Q: What surface does this minibinder cover? The target is a DUF2470 domain-containing protein from Pseudomonadota, possibly just one domain of it.

Target sequence: MMNISTSLSTALSQSIVEHMNKDHKQALADYVRAYSEYQTFDDVEMVAIHTRHIDLEIVTGEGKVAVAIPLPESANDVSNARQALVILAHESRRTLAKRAQAKQEAEVSSSALEQDNNG

Starting binder, 86 residues: SFLLKLLLKKKKFKGRPLTKKEIDRIEKVFKKVLKRIRKKNPKISKKDLVIAIRVELVFKFGGFDDGIYDDLIDEELVKEMIKLFQ

Backbone model:
Amino acid sequence: MMNISTSLSTALSQSIVEHMNKDHKQALADYVRAYSEYQTFDDVEMVAIHTRHIDLEIVTGEGKVAVAIPLPESANDVSNARQALVILAHESRRTLAKRAQAKQEAEVSSSALEQDNNG
Amino acid sequence: SFLLKLLLKKKKFKGRPLTKKEIDRIEKVFKKVLKRIRKKNPKISKKDLVIAIRVELVFKFGGFDDGIYDDLIDEELVKEMIKLFQ
Repeated sequence: MMNISTSLSTALSQSIVEHMNKDHKQALADYVRAYSEYQTFDDVEMVAIHTRHIDLEIVTGEGKVAVAIPLPESANDVSNARQALVILAHESRRTLAKRAQAKQEAEVSSSALEQDNNG
Repeated sequence: SFLLKLLLKKKKFKGRPLTKKEIDRIEKVFKKVLKRIRKKNPKISKKDLVIAIRVELVFKFGGFDDGIYDDLIDEELVKEMIKLFQ
């Protein structure tokens, strides 16, 4: 019985990487902000997609930094790779929205304190 | 083209036919993507061309914002679209 590999071929992985870098730079940025310590950077690129993770590279004021992010589902063909990247994008946006809501609530509290200050 | 539009009119997404706007957009993106890929790699194999177009269409229409057509845009549809456009 022949075993059949379920990993992405080189051609598929290259096509996905090129597409993400050309058309989905915002998603790449969201992945980095949600799943790493880096909140600001000058650029982001996908370097590779693997079955269970992606490799990204960001450009900071201190140079280039590699970031590896686990995929929420296996990426072993076109359809499930897209699904994994879309799920990751939605979860990233959800995480970032939660942070923004928490920050806005903190700013409201700080604004109320500032209004009480004698100026 | 007319033939691409007829092909897409036969397809259903989640039990409904595609709207005219959806058909027009898929055709427009397909034409643009095919032209770009052939310019970048004029000697691309038919197998690799199908892969590249499918990645572009699935990811373009595949729900990063809204609207998920990944079950619609399969390998066989892409092969048929290439035949009708050439």

A: It covers a mostly helical surface where the target's hydrophobic Leu12, Ile16, Met20, Val78, Leu85 and Val86 lie among polar and charged residues, including His19, His24 and Arg82. The binder meets it mainly with its third helix and the following loop. All structures and outcomes here are computed rather than measured, and may be mistaken.

Q: Should I prioritize a binder variant with glutamate in place of Arg36, isoleucine in place of Phe59 and asparagine in place of Asp70?

A: No, predicted binding falls, so the starting design remains the baseline. There, Phe59 rests against target Ile16, His19, Met20, Arg82 and Leu85, and Asp70 forms a salt bridge with Arg82. Losing that ring and that charge may both hurt, but the variant has no reliable pose to confirm it.

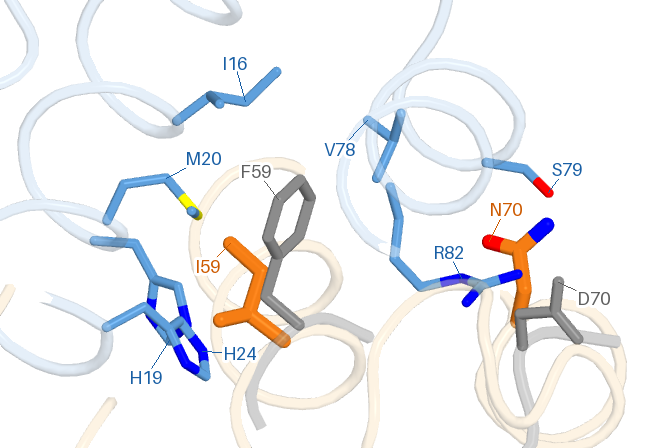
Isoleucine in place of Phe59 and asparagine in place of Asp70, overlaid on the baseline pose near target His19 and Arg82, with old side chains gray, new ones orange and target residues blue. These views use one predicted model apiece and draw its polar contacts as dashes; some don't hold up in repeat predictions, and the text doesn't count them.

Q: Do aspartate in place of Glu56, histidine in place of Val58 and alanine in place of Phe59 make a better binder?

A: No, a worse one is predicted. Its placement is uncertain, but alanine would remove most of Phe59's packing, and the shorter aspartate might not reach target His19 and Lys22 as Glu56 does.

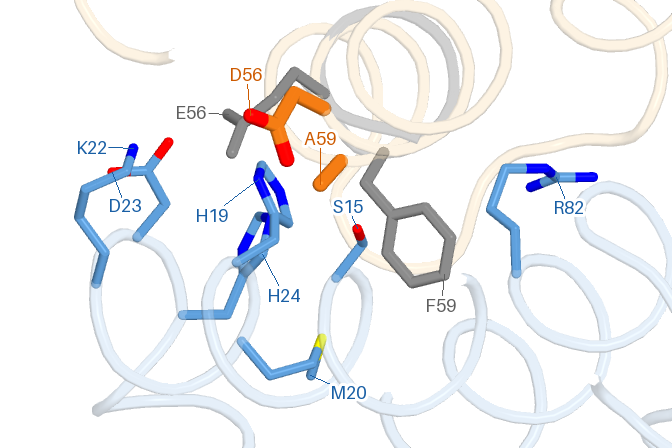
Alanine in place of Phe59 and aspartate in place of Glu56, overlaid on the baseline pose near target His19, Met20 and Lys22.

Q: Were the binder to carry phenylalanine in place of Arg36, lysine in place of Glu56 and glutamate in place of Asp65, how would it fare?

A: Likely on par with the baseline, which stays. Glu56's hydrogen bond to target His19 and salt bridge to target Lys22 disappear, but so does Arg36's positive charge beside that lysine, so the effects may cancel. Position 65 only grazes the target either way.

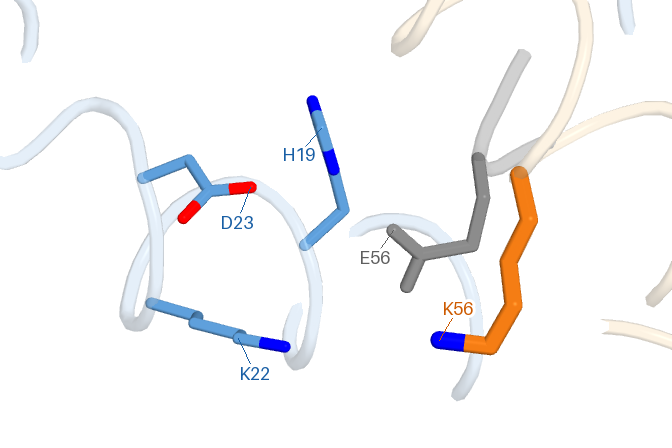
Lysine in place of Glu56, near target His19, Lys22 and Asp23.

Q: Should I prioritize leucine in place of Ala52 and tyrosines in place of Phe59 and Phe64?

A: No, binding is expected to fall. Both phenylalanines lie against target Met20 and Leu85, where added hydroxyls could be costly to bury. Without a dependable pose, that remains a guess.

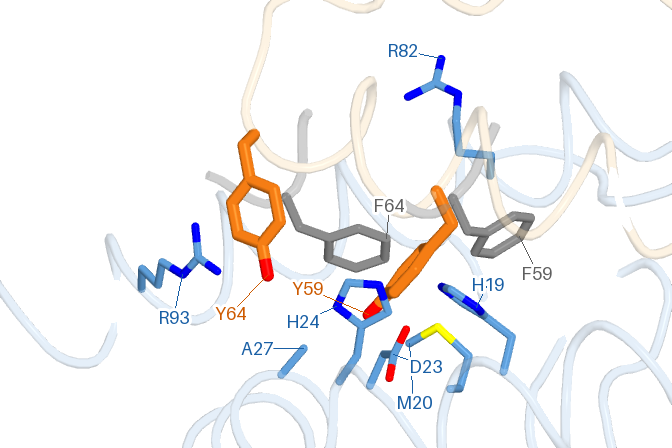
Tyrosines in place of Phe59 and Phe64, overlaid on the baseline pose near target His19, Met20 and His24.

Q: Do glutamine in place of Ile51, methionine in place of Phe64 and leucine in place of Gly67 improve the binder?

A: Yes, the predicted gain is large, and this becomes the baseline. In the loop, Gly67 has no steady contact, whereas leucine reaches target Arg82, Gln83 and Val86. Flexible Met64 keeps the ring's contacts with target Met20, His24, Leu85 and Val86, trading Ala89 for Ala27. Gln51 still touches target Leu12. Better hydrophobic coverage by the loop is plausible, though no single replacement can take the credit.

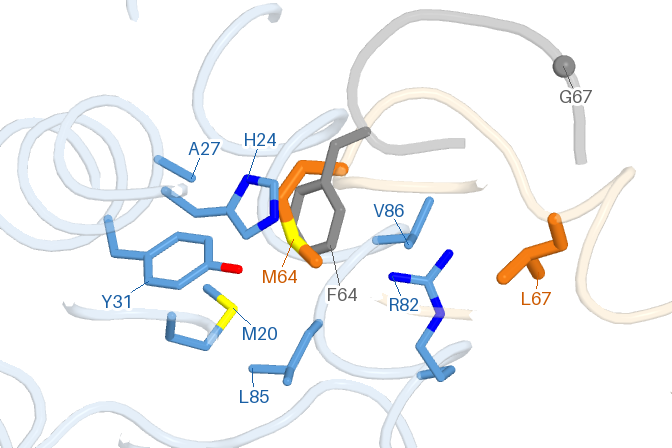
Methionine in place of Phe64 and leucine in place of Gly67, near target Met20, Ala27, Arg82 and Val86.

Q: How would it fare with phenylalanine in place of Val55, aspartate in place of Phe59 and asparagine in place of Asp66?

A: Likely better, and all three carry forward. In the third helix, Val55 touches only target Val78, while phenylalanine adds Ile16, His19 and Arg82. Asp59 gives up hydrophobic packing but hydrogen-bonds to target His19 and His24 and forms a salt bridge with Arg82. The new ring appears to take over part of the old one's job from a turn away. Asn66 retains a backbone hydrogen bond to target Arg82.

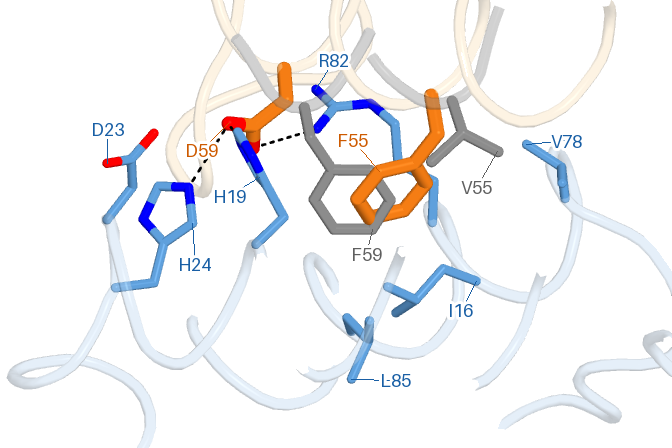
Aspartate in place of Phe59 and phenylalanine in place of Val55, near target Ile16, His19, His24 and Arg82.

Q: Does arginine in place of Val58 deserve priority?

A: Yes, predicted binding rises, making this the new baseline. Like valine, arginine lies against target Arg82, but its long, polar side chain also hydrogen-bonds to target Ser79. The binder's Arg54 gains a bond to that serine too. These bonds probably outweigh any repulsion between the arginines.

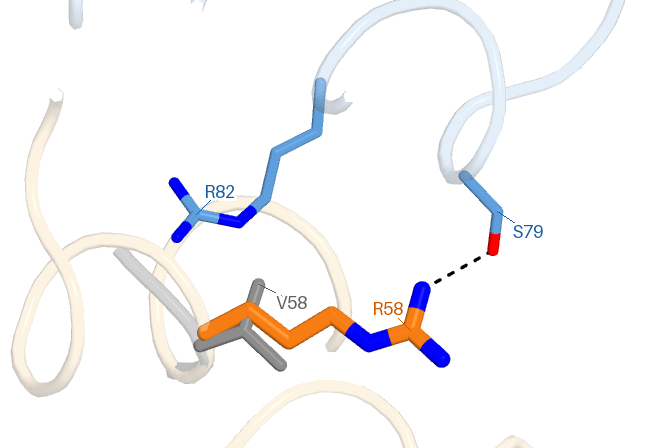
Arginine in place of Val58, near target Ser79 and Arg82.

Q: Does leucine in place of Phe55 make a better binder?

A: No, a far worse one is predicted. The baseline's ring spans target Ile16, His19, Arg82 and Leu85, and the variant cannot be placed reliably. Since leucine is also hydrophobic, the ring's size and flat shape seem to matter.

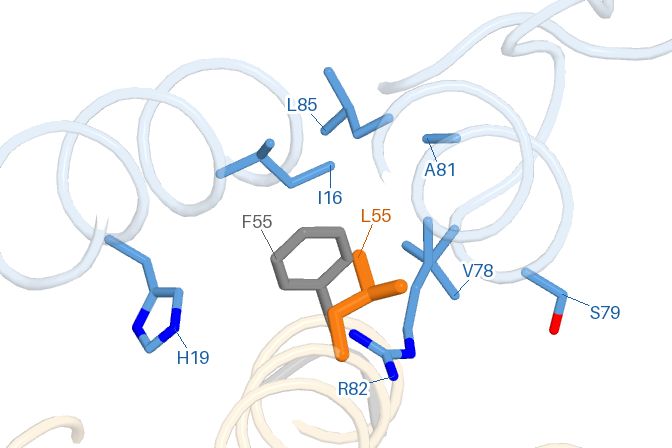
Leucine in place of Phe55, overlaid on the baseline pose near target Ile16, His19, Arg82 and Leu85.

Q: What if leucine in place of Phe55 comes with phenylalanine in place of Asn41 and tyrosine in place of Glu56?

A: Likely far worse than the baseline. Phe41 gains packing against target Ala11 and Gln14, and Tyr56 hydrogen-bonds to target Glu18. Leu55, however, misses target Arg82 and Leu85, and the added contacts apparently cannot compensate.

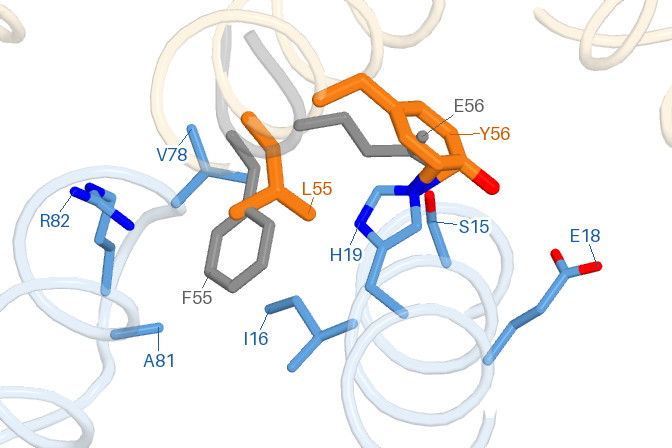
Leucine in place of Phe55 and tyrosine in place of Glu56, near target Ser15, Ile16, Glu18 and His19.

Q: Should I prioritize threonine in place of Met64 and tyrosines in place of Asn66 and Leu67?

A: No, predicted binding falls sharply. The short, polar threonine touches target His90 but leaves methionine's patch around Met20 and Leu85. Tyr66 picks up target Gln83 and Val86, while Tyr67 merely brushes Gln83. The loop seems to lose its hydrophobic anchor.

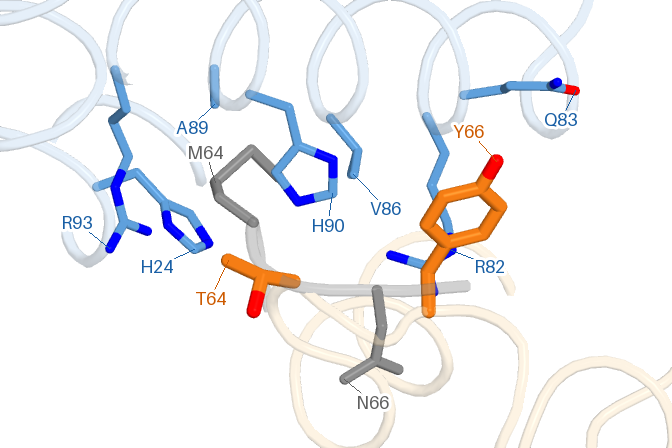
Threonine in place of Met64 and tyrosine in place of Asn66, near target Gln83, Val86 and His90.

Q: Is the binder better with arginine in place of Lys40, leucine in place of Asp59 and aspartate in place of Met64?

A: No, it is predicted to be far worse, and it sits differently. Leu59 loses aspartate's polar network and settles on target Met20, His24 and Val86, previously Met64's partners. Asp64 makes no lasting contact, consistent with a charge being unsuited to that patch. Position 40 switches its salt bridge from target Glu18 to Asp23.

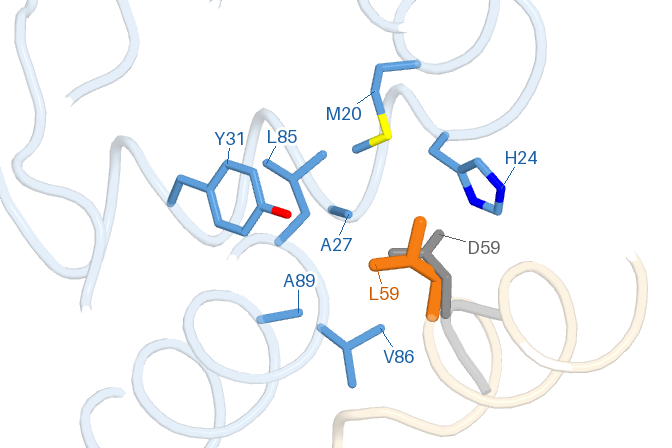
Leucine in place of Asp59, near target Met20, His24 and Val86, with the baseline binder overlaid on the new pose.

Q: Were it to carry isoleucine in place of Arg54, how would it fare?

A: Likely on par, so the baseline keeps arginine. The hydrogen bond to target Ser79 goes, and isoleucine only skims target Val78. That bond looks dispensable, perhaps because the binder's Arg58 also engages the serine.

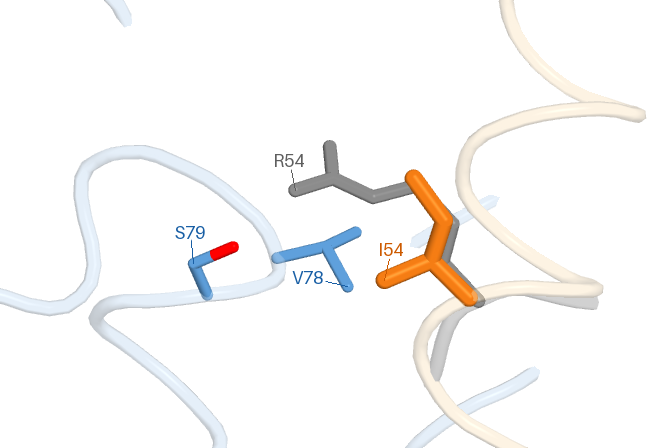
Isoleucine in place of Arg54, near target Val78 and Ser79.

Q: Should I favor valine in place of Phe55, proline in place of Met64 and lysine in place of Leu84?

A: No, expected binding drops steeply. No trustworthy pose emerges, but valine and proline would shrink two broadly contacting side chains, and proline also constrains the loop's backbone. The binder's Leu84, in its fourth helix, has no steady target contact to lose.

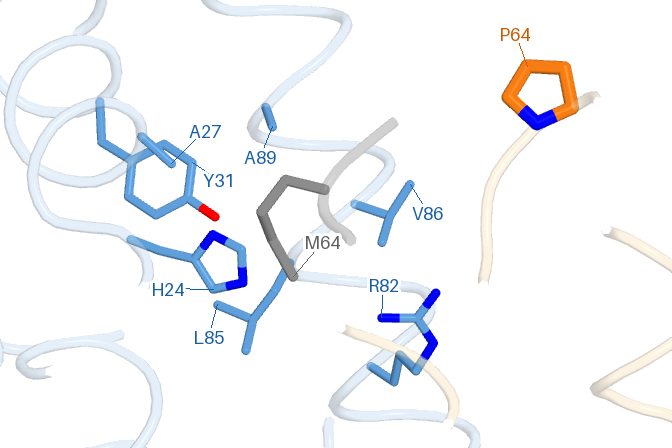
Proline in place of Met64, overlaid on the baseline pose near target His24, Ala27, Leu85 and Val86.

Q: Do threonine in place of Val33, isoleucine in place of Gln51 and glycine in place of Arg58 make a better binder?

A: No, the prediction is far worse. Glycine would remove the side chain that reaches target Ser79 and Arg82, and could loosen the helix. Gln51 touches target Leu12 and Val78, while Val33 has no regular target partner. With the pose unresolved, the cause stays open.

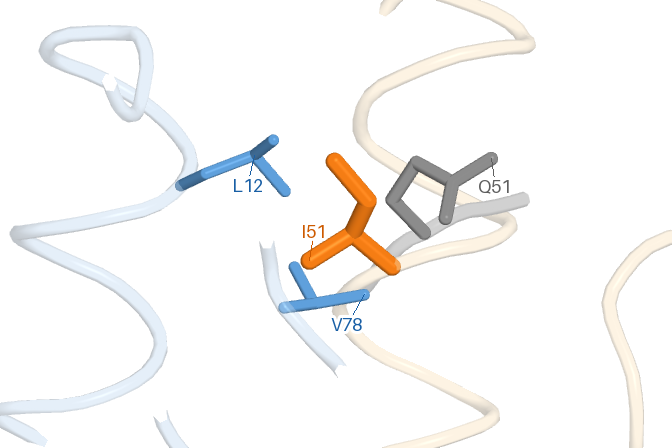
Isoleucine in place of Gln51, overlaid on the baseline pose near target Leu12 and Val78.

Q: How would arginine in place of Lys40, leucine in place of Asp48 and phenylalanine in place of Asp70 fare?

A: Likely far worse than the baseline. There, Asp48 hydrogen-bonds to target Ser9, while Lys40 and Asp70 form salt bridges with target Glu18 and Arg82, respectively. Arginine preserves the charge, but hydrophobic side chains cannot supply either aspartate's polar bond. That may explain the loss, though the variant's placement is uncertain.

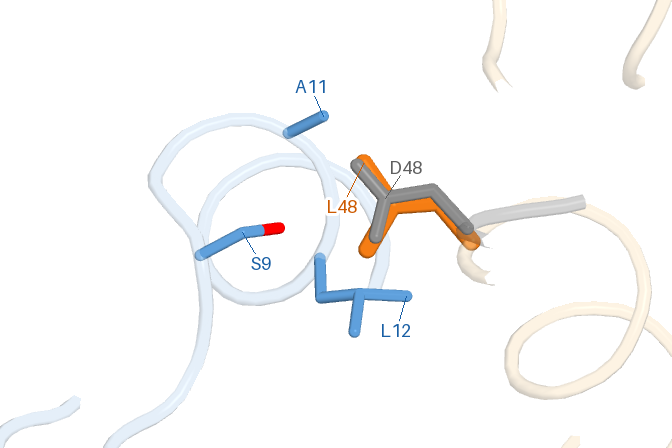
Leucine in place of Asp48, overlaid on the baseline pose near target Ser9, Ala11 and Leu12.

Q: Should I prioritize valine in place of Gln51, leucine in place of Glu56 and tyrosine in place of Arg58?

A: No, computed binding falls a long way. This alters three third-helix residues that between them touch target Leu12, His19, Val78, Ser79 and Arg82. Losing Arg58's hydrogen bond may contribute, but there is no firm pose to judge from.

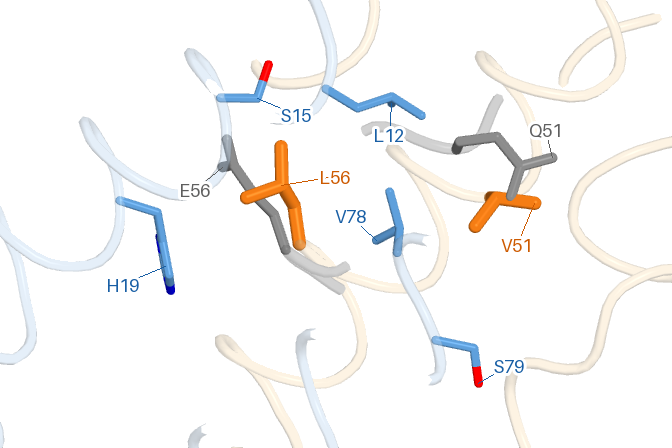
Valine in place of Gln51 and leucine in place of Glu56, near target Leu12, His19 and Val78.

Q: Does phenylalanine in place of Asn66 improve the binder?

A: No, it is predicted to be far worse. The backbone hydrogen bond to target Arg82 survives, and the binder's Phe55 shifts from target Leu85 to Val78. These small contact changes do not explain so large a loss.

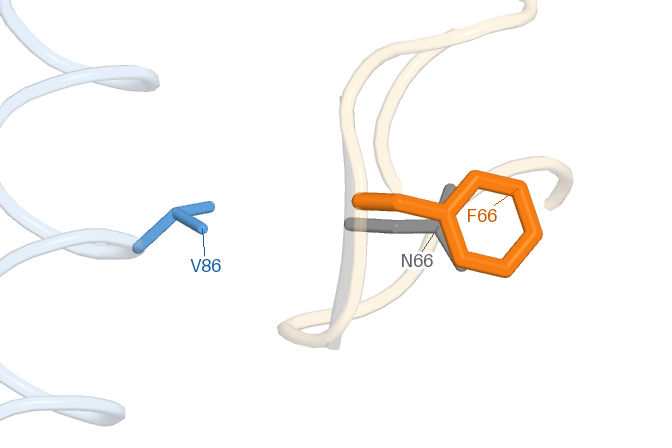
Phenylalanine in place of Asn66, near target Val86.

Q: Were it to carry valine in place of Gln51, histidine in place of Arg58 and glutamine in place of Gly63, how would it fare?

A: Likely far worse. Gly63 makes a backbone hydrogen bond to target Arg82, possibly in a loop shape that glutamine adopts less easily, and histidine may fall short of target Ser79. The pose is too uncertain to test either idea.

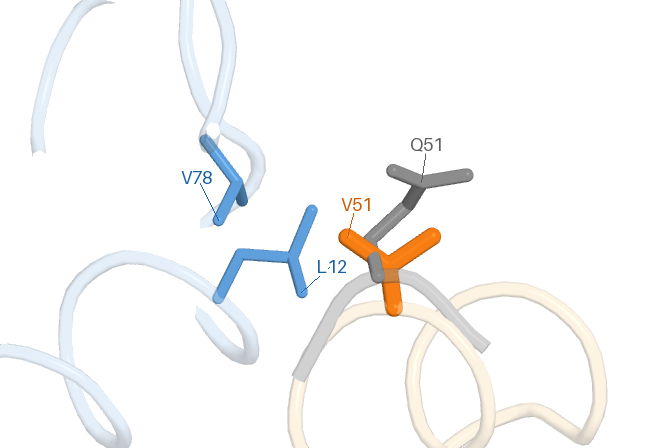
Valine in place of Gln51, near target Leu12 and Val78.

Q: Which design comes out best overall?

A: The one carrying Gln51, Phe55, Arg58, Asp59, Met64, Asn66 and Leu67. It is predicted to bind far better than the start, with a confidently modelled interface.

Its sequence: SFLLKLLLKKKKFKGRPLTKKEIDRIEKVFKKVLKRIRKKNPKISKKDLVQAIRFELRDKFGGMDNLIYDDLIDEELVKEMIKLFQ

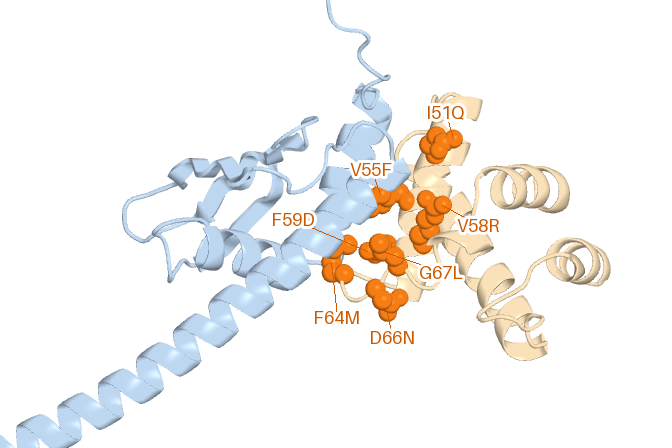
The whole final complex, with the target pale blue, the binder pale orange and side chains that differ from the start as orange spheres.

Q: What does this target want from a binder?

A: The predictions favor an aromatic ring at binder position 55, spanning target Ile16, His19, Arg82 and Leu85. In the loop, they favor a long, flexible hydrophobic side chain at 64 for the target's Met20 patch, together with leucine at 67 against target Val86.

Around that packing, they favor polar partners: arginine at 58 for target Ser79, and aspartate at 59 for target His19, His24 and Arg82, with the aspartates at 48 and 70 retained. Single replacements support the choices at 55 and 58, whereas the others rest on combined changes. Position 54 tolerates isoleucine.

They argue against trading the ring at 55 for leucine or putting phenylalanine at 66 and, less directly, against short or charged side chains at 64. Added hydrophobic bulk is not enough by itself: the favored design matches each part of this mixed surface in shape and polarity.